# Mutations in an antibody Fv against a DUF1508 domain-containing protein

The target is a DUF1508 domain-containing protein from *Xanthomonas vesicatoria*, possibly one domain of it.

Target: MSSPLPTAASVLGLCDDFHVETLEMQVSDSSMWTSTVYIFHVRRSGPLLTIENAGRAEYRDDARRQAVAAGLAAIADIDPADY

Starting antibody, VH and VL, each numbered sequentially: VH: QVQLVQSGAEVKKPGASVKVSCKASGYTFTKGAIHWVRQAPGQRPEWMGWIEPKLGVTKYSQKFQDRVNLTRDTSASTVFMELINLRFEDTAIYYCIRSRSGGPWGQGTLVTVSS VL: EIVLTQSPLSLPVTLGQPASISCRSSQDIQDSNGNNYLNWFQQRPGQSPRRLIYKISNRDSGVPDRFSGSGSGTDFTLRISRVEAEDIGVYYCMQYRGLTMTFGQGTRLEIK

Here is the predicted structure of the unmutated complex.
Amino acid sequence: MSSPLPTAASVLGLCDDFHVETLEMQVSDSSMWTSTVYIFHVRRSGPLLTIENAGRAEYRDDARRQAVAAGLAAIADIDPADY
Amino acid sequence: QVQLVQSGAEVKKPGASVKVSCKASGYTFTKGAIHWVRQAPGQRPEWMGWIEPKLGVTKYSQKFQDRVNLTRDTSASTVFMELINLRFEDTAIYYCIRSRSGGPWGQGTLVTVSS
Amino acid sequence: EIVLTQSPLSLPVTLGQPASISCRSSQDIQDSNGNNYLNWFQQRPGQSPRRLIYKISNRDSGVPDRFSGSGSGTDFTLRISRVEAEDIGVYYCMQYRGLTMTFGQGTRLEIK
């Protein structure tokens, strides 16, 4: 029984080896939030991809959701040779 | 094998809208974005946006954001691209793409805008 | 937005001779981890683009070894060591850093 990933979606099979993490920041002088997404693979020690401003929304959870979606979208673009 | 099959060619008048479908197979539909690009005759491909089908989240190019809408039907493993207020310069082949790097690309849908 | 500029836009070549296509980006396409998001595509008449080279220099499966890619920073090159008749078509560089993608103008390769 595999442990659930904490904040990331996984792609069954190969993408169980990937996870995304996000960092939300409130924009100064605004009600808006931004989110950066980091994409990791179990065979690598650092992120394979970092997408700054991958989410931006009035609510923190919406910004995070956008960034998670962007990270999940970008997994398809990572070549198997890179991990 | 991953496959993207698009709906057939369309002829439209200026001011109308078009909705192109892209049915995915050969992989788990909710795992990976579908991108849309178009290619006008003699021109380079031009990115329009993507949709991540698990969450339904979209991102659009600034050029198209006021006229393009991407949606999906997860039960049918299908994404849709709608472009409204068509102009003559929207005449192009429209492609869906699973991976920006590795593809595959759909077979393309010719949209012709003429009066 | 990252703009890619190709040269030449038209490239007539004698069969068996080398061909070289340049692509220059308006910005560095390397991310903070050192990955370079520049690919080369071939588009034959009536077909969708086919990937030839990914991440500057890696040949895709089934691509003949006469194709090679090189470059760094903002300057990249696709080289064909000996042009064959099947190589006719348009060649594009493409970048996909971040969440978007952009293509160069294309280089039409024709046989003299």
């Amino acid at each position: 029984m595999s442990s659930p990933l904490p904040t990331a979606a996984s792609v069954l099979g190969l993408c169980d080896d990937f996870h995304v993490e996000t960092l939300e920041m409130q924009v100064s002088d605004s009600s808006m939030w931004t989110s950066t997404v980091y994409i990791f693979h179990v065979r690598r020690s650092g992120p394979l991809l970092t997408i700054e401003n991958a989410g931006r929304a009035e609510y923190r959870d919406d910004a995070r959701r956008q960034a998670v979606a962007a990270g999940l979208a970008a997994i398809a673009d990572i070549d198997p040779a890179d991990y | 094998q991953v496959q993207l099959v698009q709906s057939g060619a369309e002829v439209k008048k200026p001011g109308a809208s078009v909705k192109v479908s892209c049915k995915a197979s050969g992989y788990t539909f909710t795992k990976g974005a579908i991108h849309w690009v178009r290619q006008a005759p003699g021109q380079r491909p031009e990115w329009m946006g993507w949709i991540e089908p698990k969450l339904g989240v979209t991102k659009y190019s600034q050029k198209f954001q006021d006229r393009v809408n991407l949606t999906r039907d997860t039960s049918a493993s299908t994404v849709f691209m709608e472009l409204i207020n068509l102009r003559f310069e929207d005449t192009a082949i429209y492609y869906c793409i699973r991976s920006r790097s590795g593809g595959p690309w759909g077979q393309g849908t010719l949209v012709t805008v003429s009066s | 937005e990252i703009v890619l500029t190709q040269s030449p836009l038209s490239l007539p070549v004698t069969l068996g001779q080398p061909a070289s296509i340049s692509c220059r980006s308006s910005q560095d396409i390397q991310d903070s981890n050192g990955n370079n998001y520049l690919n080369w595509f071939q588009q034959r008449p009536g077909q969708s683009p086919r990937r030839l080279i990914y991440k500057i220099s890696n040949r895709d499966s089934g691509v003949p070894d006469r194709f090679s890619g090189s470059g760094s920073g903002t300057d990249f090159t696709l080289r064909i060591s000996r042009v064959e008749a099947e190589d006719i078509g348009v060649y594009y560089c493409m970048q996909y850093r971040g969440l978007t993608m952009t293509f160069g103008q294309g280089t039409r390769l024709e046989i003299k």

Every structure and every effect on binding below was computed by a structure prediction model, not measured, and real binding may differ.

## VH G32T + VH V57P

This mutant carried VH G32T in CDR-H1 and VH V57P in CDR-H2, and it was predicted to underperform the reference, here the starting antibody, in binding the target. In the reference, VH G32 lightly touched target L72 and A76, while VH V57 packed against target A69. The model gave no reliable pose for the mutant, so its new contacts can't be read. Proline's rigidity may suit this loop poorly. Neither mutation was kept.

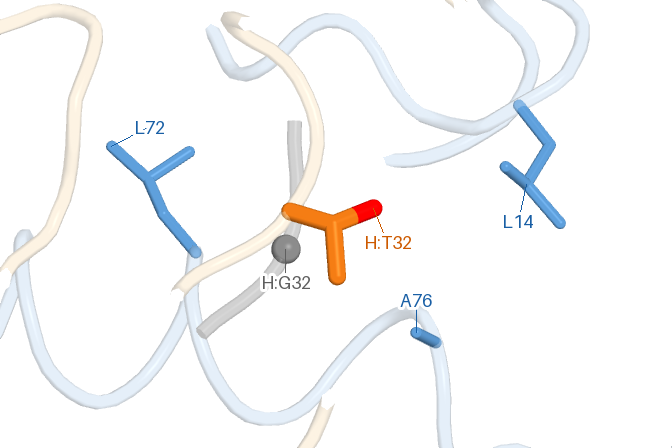
Close-up of VH G32T near target L14, L72 and A76, with the old side chain in gray, the new one in orange and the target's residues in blue. Only one of the repeated predictions is pictured each time, with dashes for its possible hydrogen bonds; the discussion ignores those that don't recur across predictions.

## VH L55V + VL Y96F

With VH L55V in CDR-H2 and VL Y96F in CDR-L3, predicted binding deteriorated relative to the reference. VH L55 had packed on target A69, and VL Y96 had made slight contact with target D77. Again there was no trustworthy pose to show what replaced those contacts. Valine is shorter than leucine, so it may have covered the target's helix less well. The reference stayed the same.

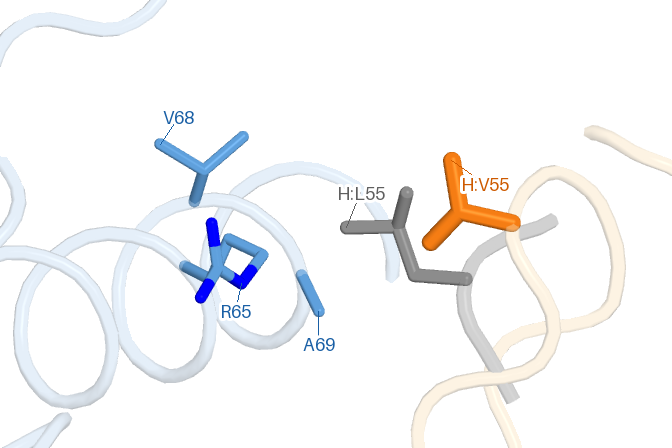
Close-up of VH L55V near target R65, V68 and A69.

## VH E52D + VL Y96D

By the model's reckoning, the mutant with VH E52D (CDR-H2) and VL Y96D (CDR-L3) was a weaker binder than the reference. VH E52 had packed on target A69, L72 and A73, and VL Y96 had grazed target D77. The mutant's pose was too uncertain to read contacts from. One likely problem is charge: D96 would put a negative side chain near the target's own negative D77. Both mutations were discarded.

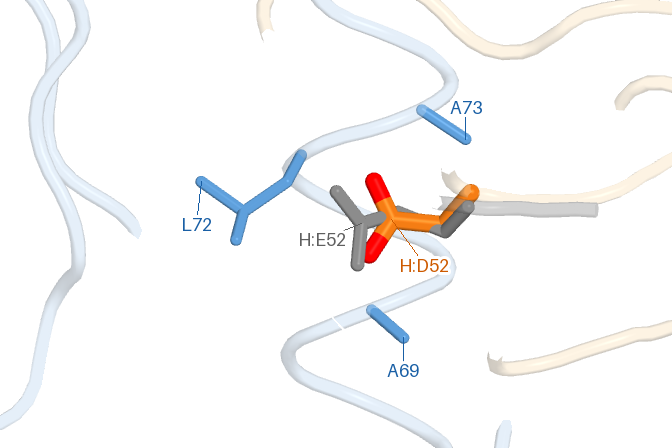
Close-up of VH E52D, laid onto the earlier design's pose, near target A69, L72 and A73.

## VH R100P + VL S32K

The binder's affinity for the target following VH R100P (CDR-H3) and VL S32K (CDR-L1) was predicted to increase by a large margin over the reference. VH R100 had formed a salt bridge, a backbone hydrogen bond and packing contacts with target D77; P100 kept only the packing. On the other chain, VL S32 had barely met target T50, whereas K32 packed on T50 and formed a salt bridge with target E52.

Elsewhere, VH K31 now packed on target D16, VH V57 packed on target R65, and the backbone of VH L55 hydrogen-bonded to R65. The new pairing of opposite charges at E52 may have outweighed the one lost at D77, but the two mutations were never separated. Both went into the new reference.

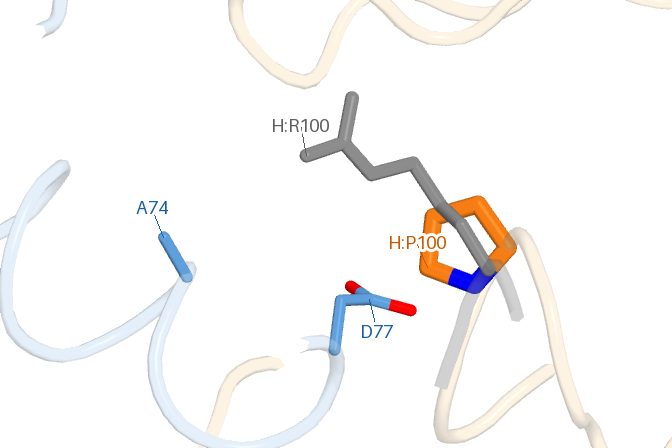
Close-up of VH R100P near target A74 and D77.

## VL N33V + VL Y54R

Against this target, the mutant with VL N33V (CDR-L1) and VL Y54R (framework) was predicted to be a better binder than the reference. VL N33 had hydrogen-bonded to target T50 and to the backbones of P47 and T50, and had packed on L48 and L49. V33 kept only the packing on L49, a real loss of contacts.

VL Y54 had no steady contact in the reference, but R54 formed salt bridges with target D79 and D82. That added positive charge beside two acids may explain the gain, even though VL K55 gave up its salt bridge with D79, VH K31 its packing on D16 and VL Y96 its packing on D77. Both mutations were carried forward.

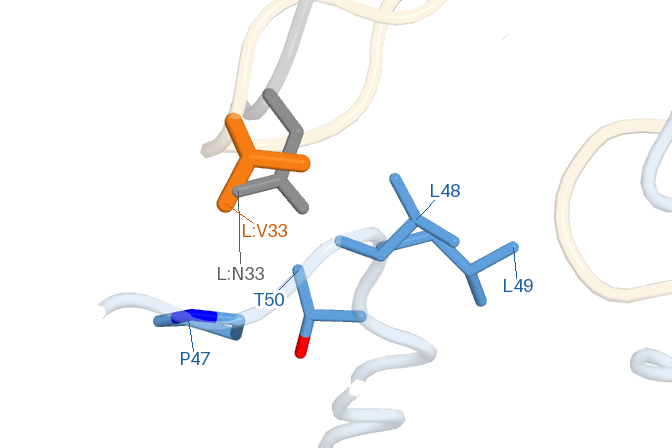
Close-up of VL N33V near target P47, L48, L49 and T50.

## VH P100T + VL Y37S

This mutant combined VH P100T in CDR-H3 with VL Y37S in CDR-L1, and the model had it underperforming the reference in binding the target. T100 actually gained hydrogen bonds to target D77, through both its backbone and its side chain, where P100 had only packed. VL Y37's light touch on target L49 disappeared with serine.

Packing also vanished between VH E52 and target A73, VL V33 and L49, and VL L99 and A73. Those losses may have outweighed the new hydrogen bonds. The reference was unchanged.

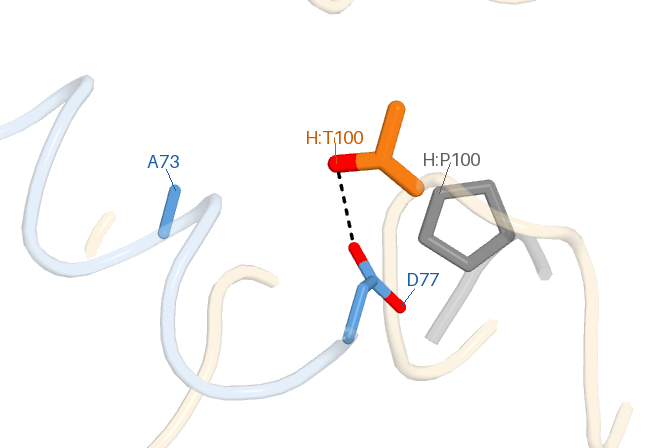
Close-up of VH P100T near target A73 and D77.

## VH L55N + VH S101V

With VH L55N (CDR-H2) and VH S101V (CDR-H3), predicted binding deteriorated greatly relative to the reference. VH L55 had packed on target V68, A69 and L72, with a backbone hydrogen bond to R65; N55 managed only a light touch on L72. VH S101 had hydrogen-bonded to target D77 through backbone and side chain, while V101 merely packed there.

Polar asparagine probably suits that nonpolar patch of the target less well than leucine, though the S101V losses could matter as much. Neither mutation was retained.

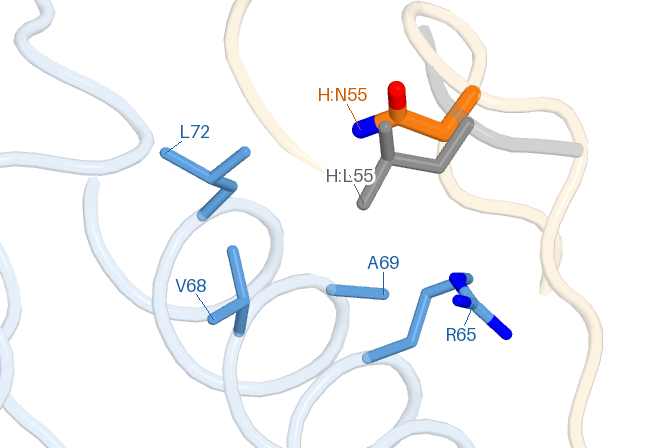
Close-up of VH L55N near target R65, V68, A69 and L72.

## VL V33G + VL N35R

By the model's reckoning, the mutant carrying VL V33G and VL N35R, both in CDR-L1, was a weaker binder than the reference. R35 kept the side-chain hydrogen bond to the backbone of target L48 and added a salt bridge with target D82. G33, however, lost the packing on target L49, and VL K55 moved its salt bridge from D82 to D79.

Glycine has no side chain with which to cover L49, which may have cost more than R35 gained. The reference kept V33 and N35.

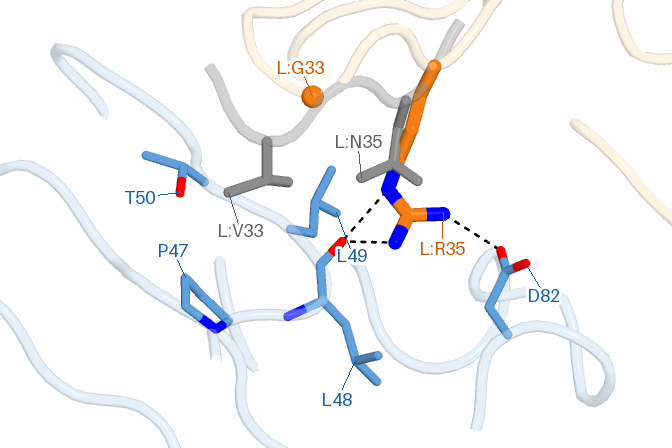
Close-up of VL N35R and VL V33G near target P47, L48, L49, T50 and D82.

## VH L55V + VH S101E

The binder's affinity for the target following VH L55V (CDR-H2) and VH S101E (CDR-H3) was predicted to decrease sharply compared with the reference. The contacts at stake were L55's packing on target V68, A69 and L72, and S101's hydrogen bonds to target D77. No dependable pose emerged for the mutant. Glutamate would place negative charge beside D77, so repulsion is a plausible contributor. Both mutations were dropped.

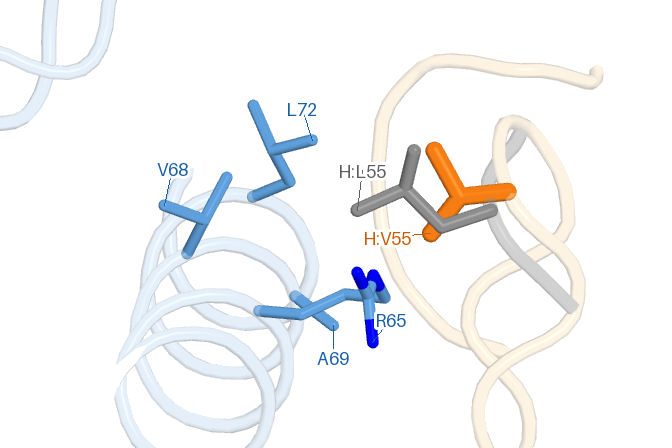
Close-up of VH L55V near target R65, V68, A69 and L72.

## VH R98N + VL Y37N + VL G98S

Against this target, the mutant with VH R98N (CDR-H3), VL Y37N (CDR-L1) and VL G98S (CDR-L3) was predicted to be a much worse binder than the reference. Yet the contacts hardly moved: position 98 of VH still brushed target A76, and position 98 of VL still brushed target I51. Only the light touch of VL Y37 on target L49 was lost. That doesn't account for so large a drop, and the cause remains unclear. The reference stood.

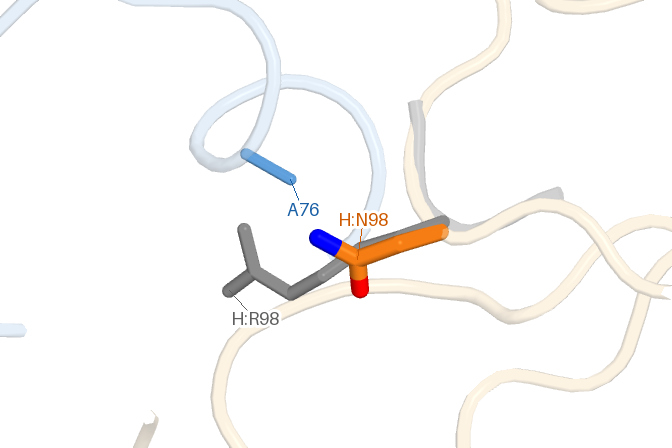
Close-up of VH R98N near target A76.

## VL V33N + VL N35I + VL L99P

This mutant carried VL V33N and VL N35I in CDR-L1 and VL L99P in CDR-L3, and it was predicted to fall far short of the reference in binding the target. N33 hydrogen-bonded to the backbone of target L48 and packed on target Y83, losing V33's packing on L49. I35 lost N35's own hydrogen bond to the L48 backbone and packed on D82 and Y83 instead.

VL L99 had packed on target I51, A70, A73 and A74, but P99 reached only A73 and A74. Proline's smaller side chain may fill this nonpolar pocket less completely. None of the three was kept.

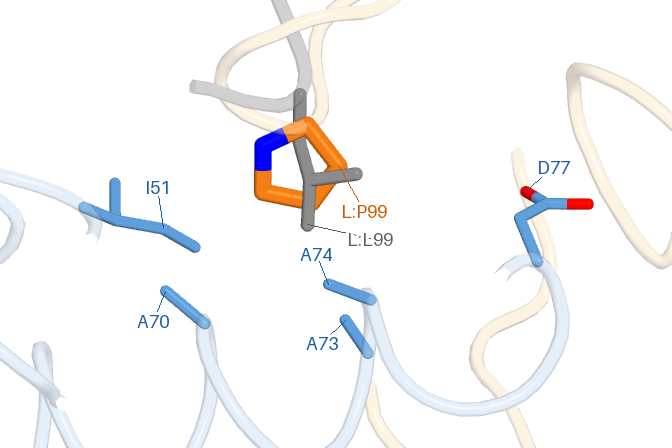
Close-up of VL L99P near target I51, A70, A73, A74 and D77.

## VL D31H + VL K55F

With VL D31H (CDR-L1) and VL K55F (CDR-L2), predicted binding deteriorated greatly relative to the reference. VL D31 had packed on target T50, and VL K55 had formed a salt bridge with target D82. The mutant's pose was not reliable enough to interpret. Phenylalanine has no charge to offer the acidic D82, which may be part of the problem. D31 and K55 remained.

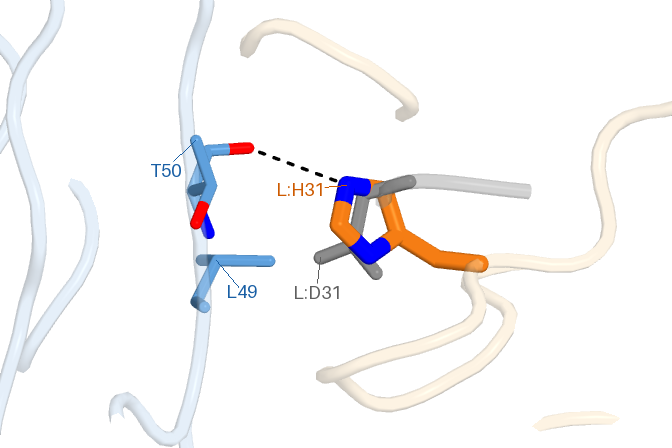
Close-up of VL D31H near target L49 and T50.

## VH G32A + VH L55M + VH P100G

By the model's reckoning, the mutant with VH G32A (CDR-H1), VH L55M (CDR-H2) and VH P100G (CDR-H3) was a stronger binder than the reference. A32 still only grazed target A76. M55 kept L55's packing on target V68, A69 and L72 and its backbone hydrogen bond to R65, and it also packed on R65. G100 exchanged proline's packing on target D77 for a backbone hydrogen bond.

VL Y96 regained packing on D77, while VL R54 lost its packing on D79 and VL K55 its salt bridge with D82. Methionine's long, nonpolar side chain may have helped, but no mutant isolates it. All three mutations joined the reference.

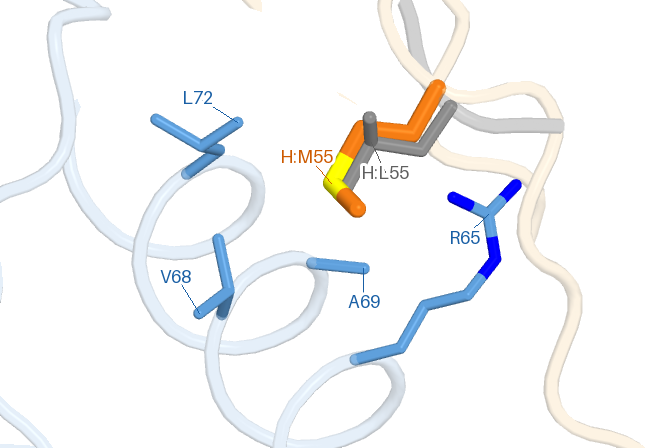
Close-up of VH L55M near target R65, V68, A69 and L72.

## VH M55E + VH V57D

The binder's affinity for the target following VH M55E and VH V57D, both in CDR-H2, was predicted to decrease greatly compared with the reference. E55 kept no steady contact, losing all of M55's packing and the backbone hydrogen bond to target R65. VH V57 had packed on target R65 and A69; D57 just brushed A69. Charged side chains are probably a poor match for the nonpolar surface around A69. The reference kept M55 and V57.

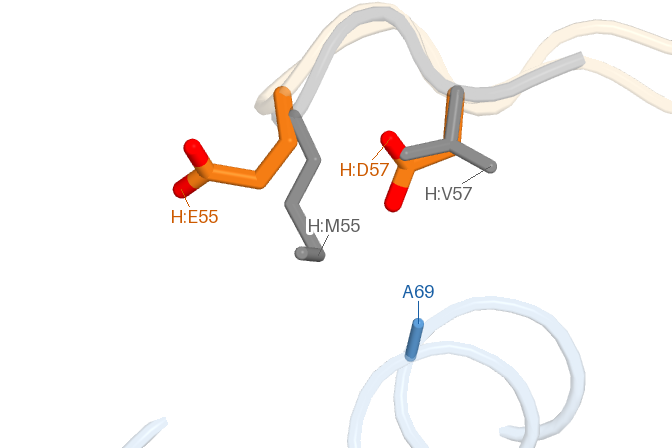
Close-up of VH M55E and VH V57D near target A69, with the old binder laid onto the new pose.

## VH W50M + VL G98S

Against this target, the mutant with VH W50M (CDR-H2) and VL G98S (CDR-L3) was predicted to be a much worse binder than the reference. VH W50 had packed on target A69, A70 and A73, but M50 held only A73. VH E52 also lost its packing on A69 and L72, and VH A33 shifted from A73 toward A76 and D77. VL S98 touched target I51 as lightly as glycine had. Losing tryptophan's broad aromatic surface is a likely contributor. Neither mutation was adopted.

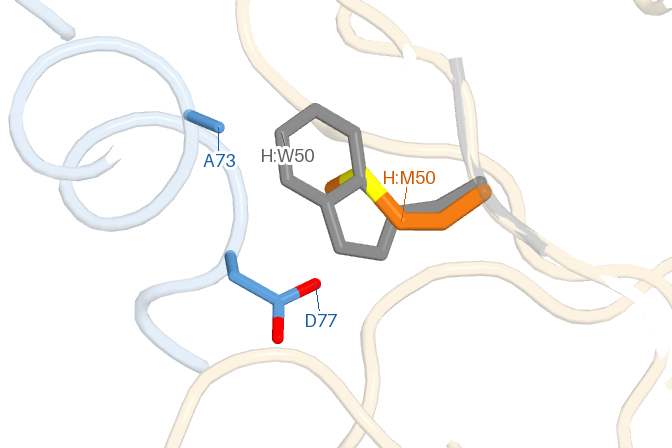
Close-up of VH W50M near target A73 and D77, with the old binder laid onto the new pose.

## VH G100S + VL Y96P

This mutant carried VH G100S in CDR-H3 and VL Y96P in CDR-L3, and it was predicted to underperform the reference by a wide margin in binding the target. S100 kept the backbone hydrogen bond to target D77 and added one from its side chain. P96, though, lost VL Y96's packing on D77, and VL V33 lost its packing on target L49. Proline lacks tyrosine's large aromatic ring, which may explain part of the drop. Both mutations were rejected.

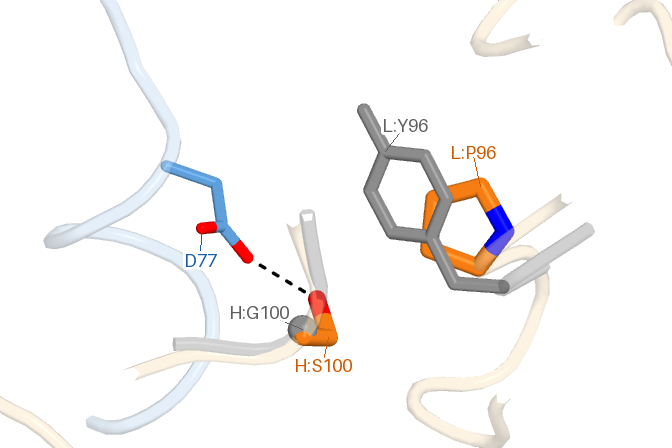
Close-up of VH G100S and VL Y96P near target D77.

## The best design overall

The best predicted binder was the VH G32A + VH L55M + VH P100G mutant, which also carried VL S32K, VL N33V and VL Y54R from earlier rounds. It was predicted to bind far better than the starting antibody.

Best design, VH and VL: VH: QVQLVQSGAEVKKPGASVKVSCKASGYTFTKAAIHWVRQAPGQRPEWMGWIEPKMGVTKYSQKFQDRVNLTRDTSASTVFMELINLRFEDTAIYYCIRSGSGGPWGQGTLVTVSS VL: EIVLTQSPLSLPVTLGQPASISCRSSQDIQDKVGNNYLNWFQQRPGQSPRRLIRKISNRDSGVPDRFSGSGSGTDFTLRISRVEAEDIGVYYCMQYRGLTMTFGQGTRLEIK

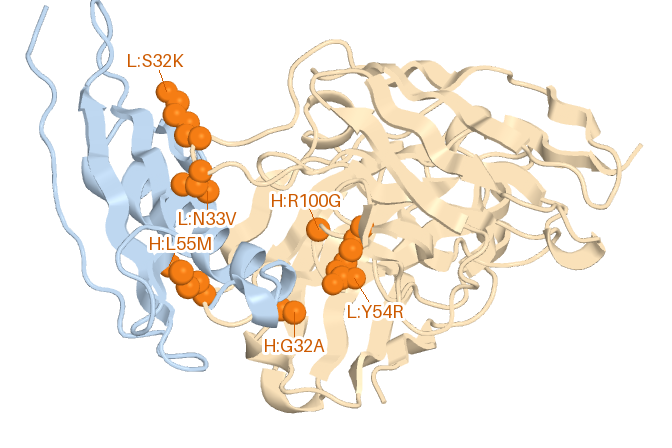
The whole final complex, with the target in pale blue, the binder in pale orange, and the side chains that differ from the start as orange spheres.

## What this target wants from a binder

The predictions favor a nonpolar VH surface against the target's helix around A69, A70, L72 and A73. W50 supplies aromatic bulk there, and position 55 seems to want a long, nonpolar side chain: leucine and methionine served, while valine, asparagine and glutamate appeared only in weaker mutants. V57 is best left alone, since proline and aspartate both coincided with losses.

Near the target's acidic D77, the predictions favor a compact CDR-H3. S101 hydrogen-bonds there, and replacing it with valine or glutamate went with large drops. At position 100, glycine sits in the best design, and the extra hydrogen bonds of threonine or serine did not rescue their mutants. More polar contacts with D77 are therefore not a dependable guide.

On VL, positive side chains suit the acidic patches: K32 pairs with target E52, and R54 and K55 with D79. V33 covers L49, N35 hydrogen-bonds to the backbone of L48, L99 fills the pocket lined by I51, A70, A73 and A74, and Y96 packs on D77. Changes at these last four positions, from the best design's residues, all came with weaker predictions.

Avoid adding negative charge near D77, or polar and charged groups against the nonpolar helix surface. Every mutant combined two or three mutations, so these are leads for single-mutation tests, not settled rules.